A methionine on a short helix lies at the center of this site on recombinase RecT from Spiroplasma citri, with a tryptophan and lysines from another helix nearby. The binder is a nanobody of 125 residues.

Target sequence: MNNKIELILNNSKVNNWINEKLTNQKEINLFRKNILTIYNNNPSLFDKEKINLMSVLSACVKAMLLDLPLDPNLGYAYIVPYNWKGQLQIGYKGYIL

Starting nanobody: DVQLVESGGGSVQAGGSLRLSCAASGKTDKLLFMGWFRQAPGKEREGVAAGYLVGGDTYYADSVKGRFTVSLDNAENTVYLQMNSLKPEDTALYYCAAGSDYSDDPLDPDSYDYWGQGTQVTVSS

In silico complex, binder last:
């Protein structure tokens, strides 16, 4: 399946937008790892017939700007489908930070 | 650094069809979505239809659903609006617009960074 994720991450418009939001390579590398984590946890978030793709990418950047790890086993934050969008939900541990 | 050029406006009788086009040029890699807005004399500018160049999602005002179809050519950074079953109420100046940052509401004009000069659509009874 990884061809869909690679096409998304290599899209020139996506890369341009990411470079406007994240200015160092460490953050950009973390973004790419986070997108793979989100996909592995819930591939349906990347189904264009159901979810606005940019909403998922934007929610990922939002979590990173808030310093919220997206590993679901840590309990800080999750990206869930809601109203045709990927929505950032703050978990119990993220809430008490 | 981005220019938008609309075309395809004109006059048509009620029930007729028109197809609008808008091509973006310049630094188009920054564009995430494009949309169509309209403004009739004495009214506020309102969102008509829009689409994401990445992912392909489309959005329509309730007043045009089922009659208008927005489509995008990502390779040419071009958005189209097919307008069918036109009504006199659709008479307006139609603007192309493009946005460069994520928006939850691509029918909101505040989401847009770049605007065309507009093309007139006139629908007679």

Numbering runs sequentially along each chain rather than by an antibody scheme. Every structure and outcome here is computed: a structure prediction model's interface score judges each step, and nothing is measured in an assay.

At the start, the nanobody's Leu32, Tyr52, Val54 and Tyr102 surround that methionine, the target's Met54. Each step mutates the working design, the best so far, and is compared with it.

## Step 1: Y102R

Y102R, in CDR3, is predicted to impair binding severely. Tyr102 rests against the target's Met54, Ser55 and Ser58, whereas the arginine variant cannot be docked reliably. A flexible, charged chain is probably a poor substitute for a broad ring on this uncharged patch.

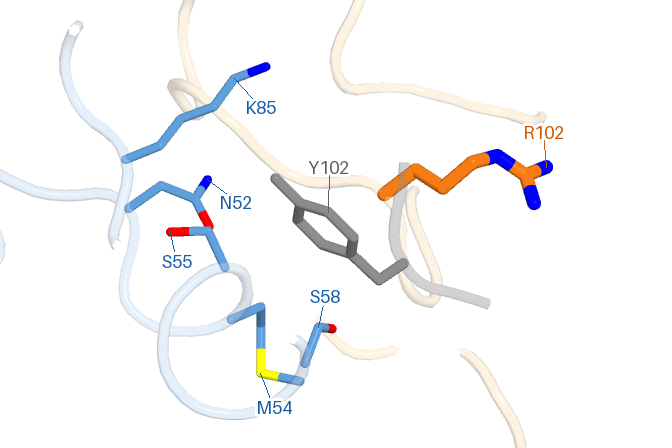
Y102R beside target Met54, Ser55 and Ser58, with the old side chain gray, the new one orange and target residues blue. In every panel, a dashed line is a polar contact in that particular model; some don't hold up in repeat predictions, and the text doesn't count them.

## Step 2: D101Y

With D101Y, also in CDR3, the modelled interaction gets much weaker. Asp101 hydrogen bonds to the target's Trp17 and forms a salt bridge with its Lys21. Tyrosine lacks the charge for that bridge and adds bulk, which may explain why the model finds no convincing complex.

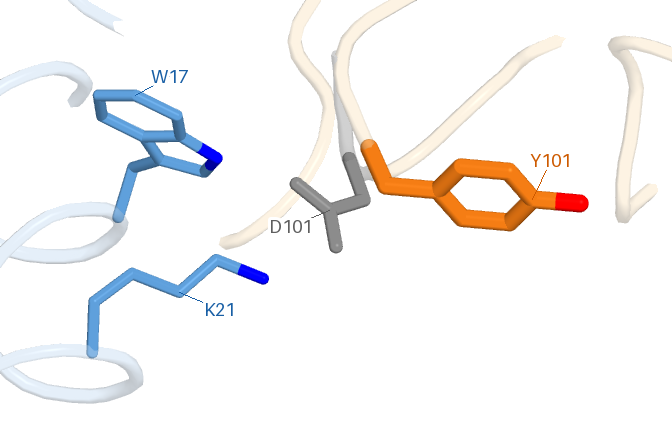
D101Y with target Trp17 and Lys21.

## Step 3: L32F+D57S

L32F+D57S is far inferior by the score. Leu32 in CDR1 lies against the target's Trp17 and Met54, and Asp57 in CDR2 hydrogen bonds to its Asn52. The variant's placement is too uncertain to read new contacts, and either mutation could be responsible.

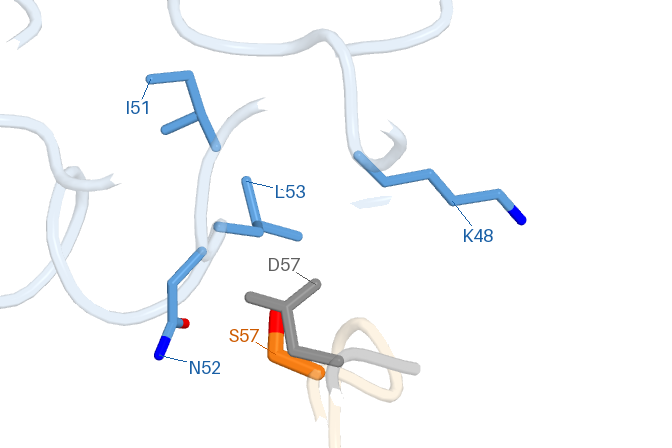
D57S with target Lys48, Ile51, Asn52 and Leu53.

## Step 4: K30S+D57Q

K30S+D57Q is predicted to improve binding and becomes the working design. Position 30 in CDR1 only grazes the target's Asn16, before and after. Gln57 gives up the aspartate's hydrogen bonds and merely brushes the target's Lys48 and Asn52. Those bonds are evidently dispensable, but the contacts do not explain the gain.

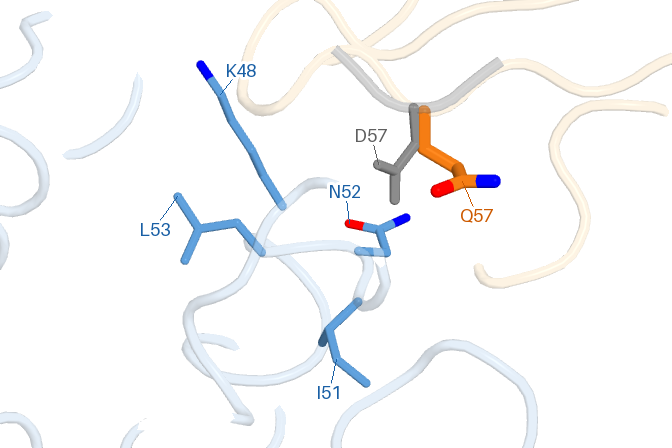
D57Q with target Lys48, Ile51, Asn52 and Leu53.

## Step 5: S100G

S100G leaves the score about level and is not kept. Serine and glycine at this CDR3 position both scarcely reach the target's Trp17, so the hydroxyl seems to contribute little. The nanobody's Thr28 loses its backbone hydrogen bond to target Lys13 without evident cost.

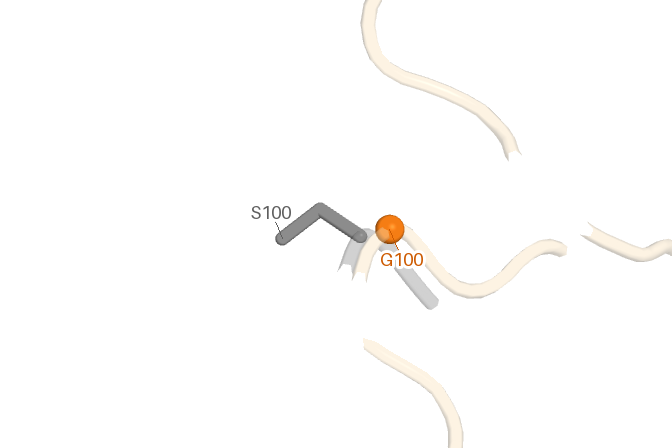
S100G, with no target residue near enough to be drawn.

## Step 6: L31N

L31N, in CDR1, makes no real difference to predicted binding and is set aside. Both side chains only skim the target's Lys13, which may be why a polar replacement is tolerated. The nanobody's Asp29 and Leu32 gain packing against target Ser12 and Lys13, respectively, to no benefit.

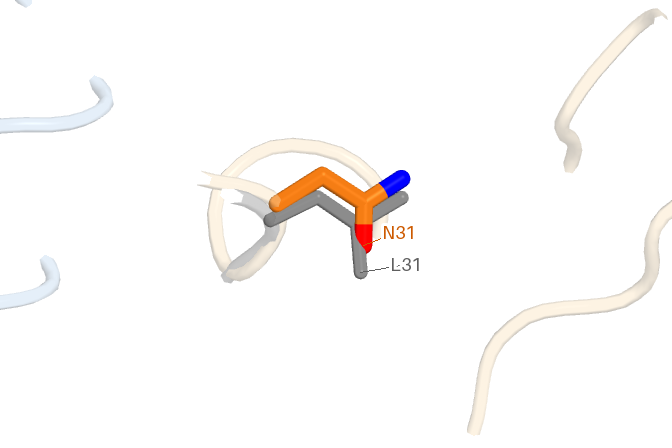
L31N, with no target residue in drawing range.

## Step 7: S100Y

The modelled interaction gets weaker with S100Y. The ring hardly meets the target's Trp17, and two hydrogen bonds disappear: nanobody Asp101 to Trp17, and nanobody Asp29 to target Ser12. New contacts from Ser30 to the target's Asn16 and Glu20 do not compensate. The ring may disturb how the loops sit.

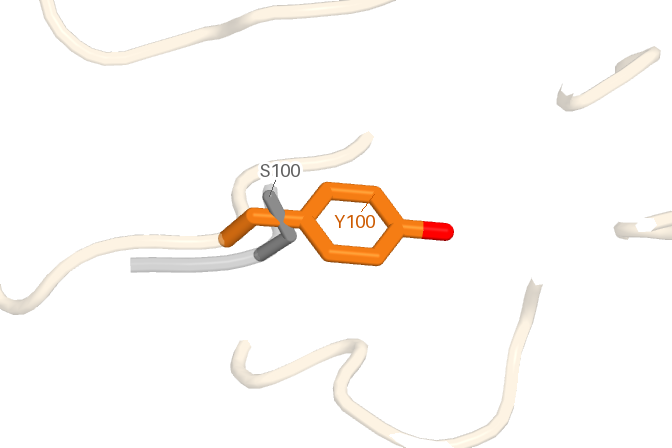
S100Y, with no target residue close enough to show.

## Step 8: S30R+L32I

S30R+L32I, both in CDR1, is inferior by the score. Arg30 only glances off the target's Glu20, forming no salt bridge, while Ile32 keeps the leucine's contacts with target Trp17 and Met54. The nanobody's framework Asn74 now meets target Lys13, and Asp29 loses its bond to target Ser12. A shifted loop is plausible, but neither mutation can be singled out.

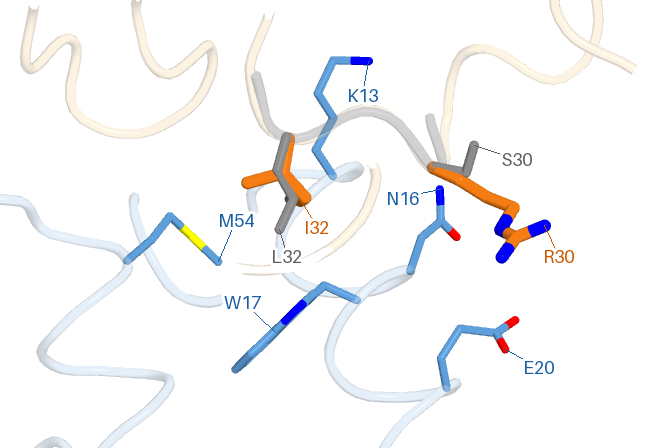
S30R+L32I with target Lys13, Asn16, Trp17, Glu20 and Met54.

## Step 9: L31I+L53Y

L31I+L53Y is superior by the score, and both mutations carry forward. Position 31 goes from a faint contact to a backbone hydrogen bond with the target's Lys13. In CDR2, Tyr53 lies against that lysine as leucine did, while neighboring Val54 lets go of it. An aromatic face suits lysine's long, positively tipped chain, though the credit belongs to the pair.

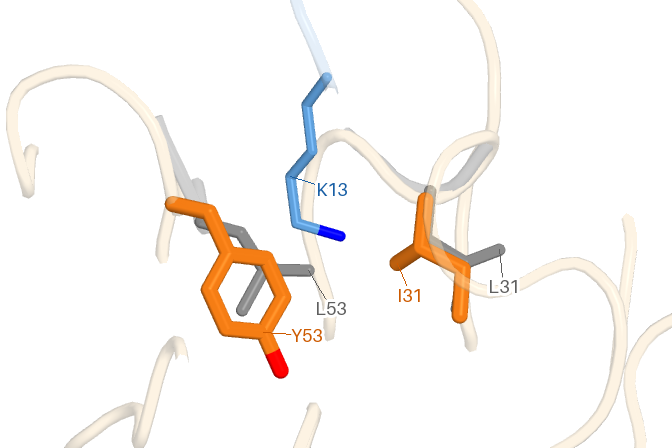
L31I+L53Y with target Lys13.

## Step 10: Y52R+Q57N

Y52R+Q57N, in CDR2, is predicted to impair binding greatly. Tyr52 contacts the target's Asn52 and Met54, but arginine keeps only Asn52. Asn57 gains a hydrogen bond to the backbone of target Lys48, while the nanobody's Tyr59 loses its bond to Asn52. Uncovering the methionine is a likely cost, although it is not tested alone.

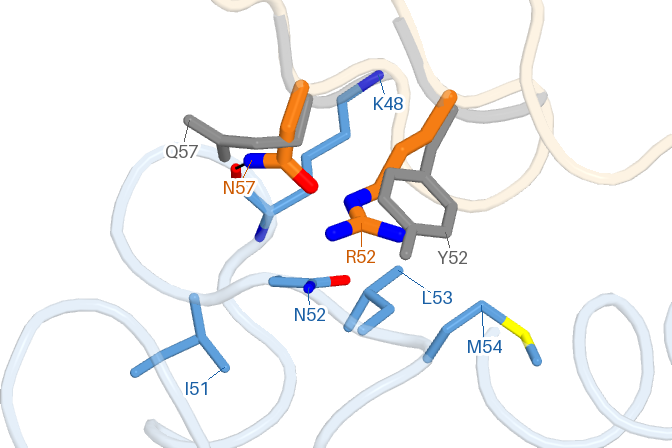
Y52R+Q57N with target Lys48, Asn52 and Met54.

## Step 11: Y102I

Under Y102I, the modelled interaction gets weaker. Isoleucine still reaches the target's Met54 and adds Trp17, but leaves Ser55 and Ser58. Next door, the nanobody's Asp101 loses both its links to target Trp17 and Lys21. Hydrophobicity alone seems insufficient; the tyrosine's shape may also hold CDR3 in position.

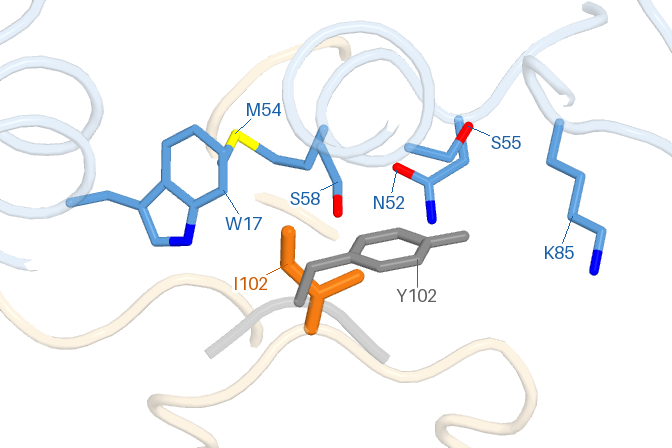
Y102I with target Trp17, Met54, Ser55 and Ser58.

## Step 12: D29F+G99A

D29F+G99A proves inferior by the score. In CDR1, Phe29 keeps the aspartate's packing against target Asn16 but cannot make its hydrogen bond to target Ser12. Position 99 in CDR3 has no consistent target contact either way. The lost bond could matter, as could reduced loop flexibility without glycine.

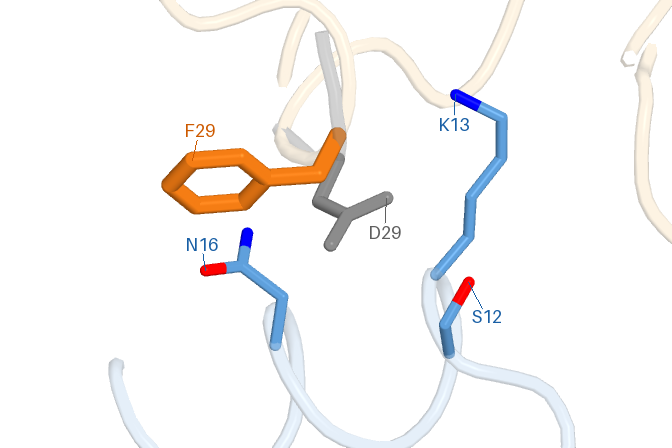
D29F with target Ser12, Lys13 and Asn16.

## Step 13: S100N+Y102N

The modelled interaction gets far weaker with S100N+Y102N. Asn100, like serine, is marginal to the target's Trp17. Asn102 still touches target Met54 and Ser58, even hydrogen bonding to the latter, but loses Ser55. Given the other replacements at 102, the missing ring is the likelier cause.

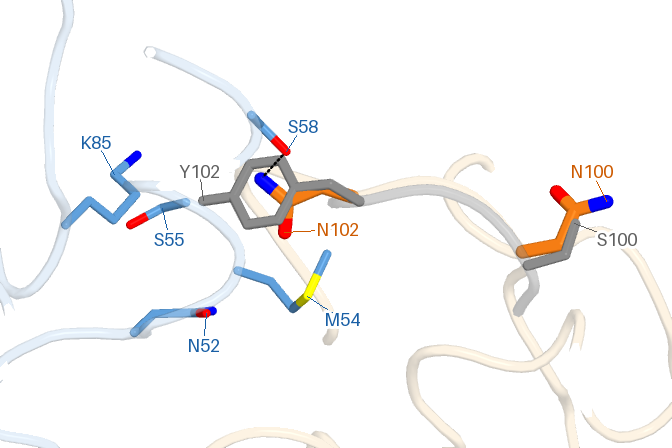
S100N+Y102N with target Met54, Ser55 and Ser58.

## Step 14: D29E+L32F

D29E+L32F is predicted to impair binding sharply. The longer Glu29 stays against the target's Asn16 but loses the bond to Ser12. Phe32 adds target Lys13 to the leucine's contacts with Trp17 and Met54. Both variants containing L32F fare very poorly, which suggests crowding, though neither isolates it.

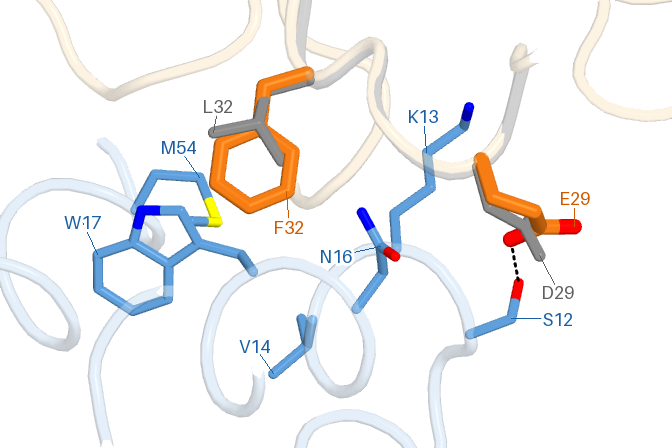
D29E+L32F with target Ser12, Lys13, Asn16, Trp17 and Met54.

## Step 15: D29S+I31L

D29S+I31L comes out inferior by the score. Ser29 trades the hydrogen bond with target Ser12 for bonds with target Asn16. Leu31 retains the backbone bond to target Lys13, so that bond does not require isoleucine. Losing either the aspartate's charge or the isoleucine's shape might account for the decline.

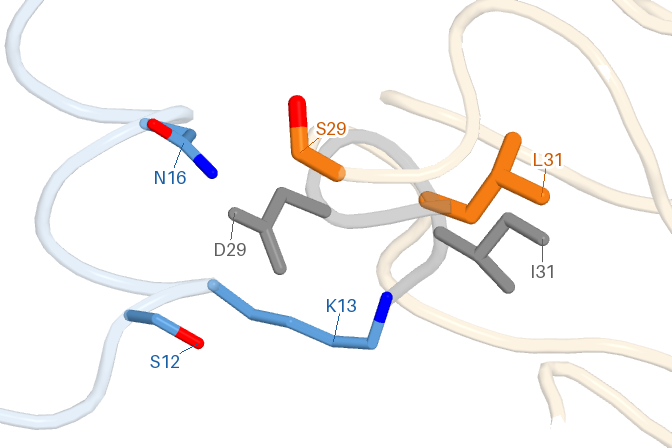
D29S+I31L with target Ser12, Lys13 and Asn16.

## Step 16: Q57F

With Q57F the modelled interaction gets stronger, and the mutation joins the working design. Where glutamine made only fleeting contacts, phenylalanine settles against the target's Lys50, Ile51, Asn52 and Trp84. The nanobody's Tyr59 and Asp104 also come to lie against Trp84. The ring probably buries nonpolar surface between these target loops that the polar side chains left exposed.

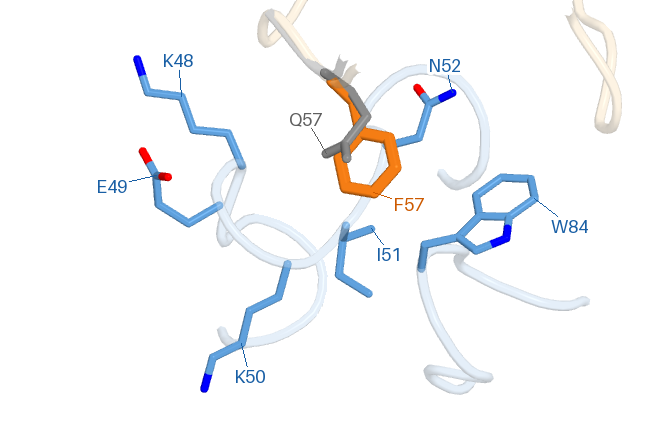
Q57F with target Lys50, Ile51, Asn52 and Trp84.

## Step 17: S100M

S100M leaves predicted binding essentially unchanged and is not adopted. The serine's slight touch on target Trp17 is gone, and methionine finds no lasting partner. The nanobody's Asp29 exchanges its bond to target Ser12 for a backbone bond to target Asn16, so the Ser12 bond appears replaceable.

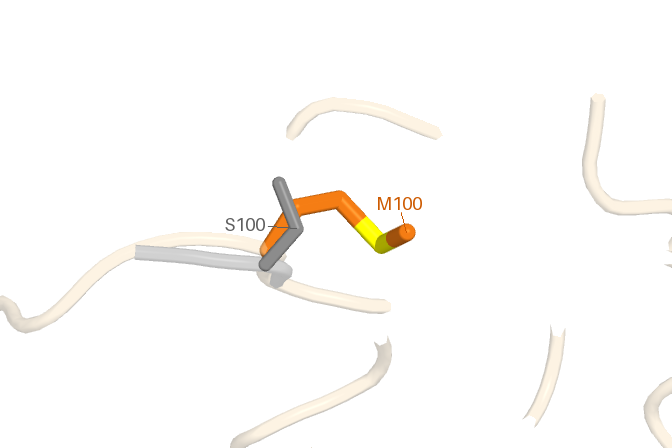
S100M, with no target residue near enough to appear.

## Step 18: Y59W

Y59W, in CDR2, is on a par by the score, so tyrosine stays. Tryptophan keeps the contact with target Trp84 and replaces the hydrogen bond to target Asn52 with packing. The two interactions may be worth about the same.

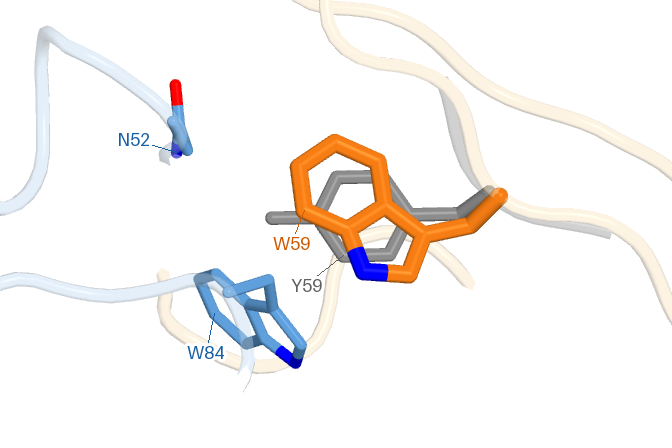
Y59W with target Asn52 and Trp84.

## What the target wants

The best design is the one from step 16, carrying K30S+L31I+L53Y+D57F relative to the start. It is far superior to the start by the score, and its interface is predicted with confidence.

Final nanobody: DVQLVESGGGSVQAGGSLRLSCAASGKTDSILFMGWFRQAPGKEREGVAAGYYVGGFTYYADSVKGRFTVSLDNAENTVYLQMNSLKPEDTALYYCAAGSDYSDDPLDPDSYDYWGQGTQVTVSS

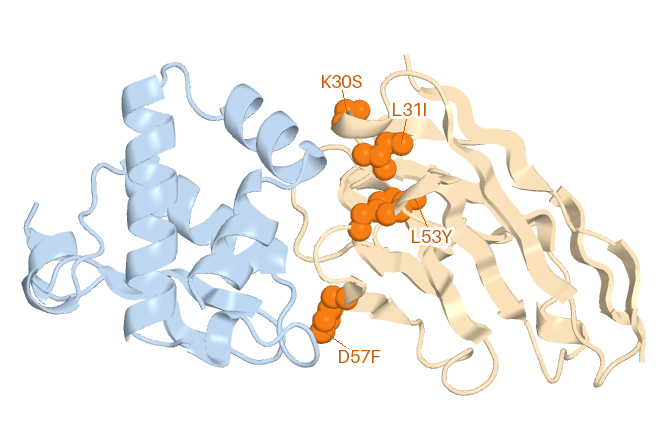
The final complex, with the target pale blue, the nanobody pale orange and side chains that differ from the start as orange spheres.

The predictions favor covering the target's Met54 with the nanobody's Leu32, Tyr52, Val54 and Tyr102. Position 102 prefers tyrosine to every replacement tried, and Asp101 beside it supplies a small acid for target Trp17 and Lys21. The clearest single gain comes from an aromatic ring at 57, against the target's Lys50 to Asn52 and Trp84, with tyrosine or tryptophan alongside at 59.

Around target Lys13, the predictions favor Ile31 and Tyr53 as a pair. They also lean toward keeping Asp29 and Ser30, on the evidence of combined mutations only. Position 100 tolerates glycine or methionine but gains nothing from them.

The changes to avoid are tyrosine at 100 or 101, arginine or isoleucine at 102 and, less certainly, asparagine at 102, arginine at 52 and phenylalanine at 32. In these models, a new hydrogen bond does not make up for disrupted packing around Met54.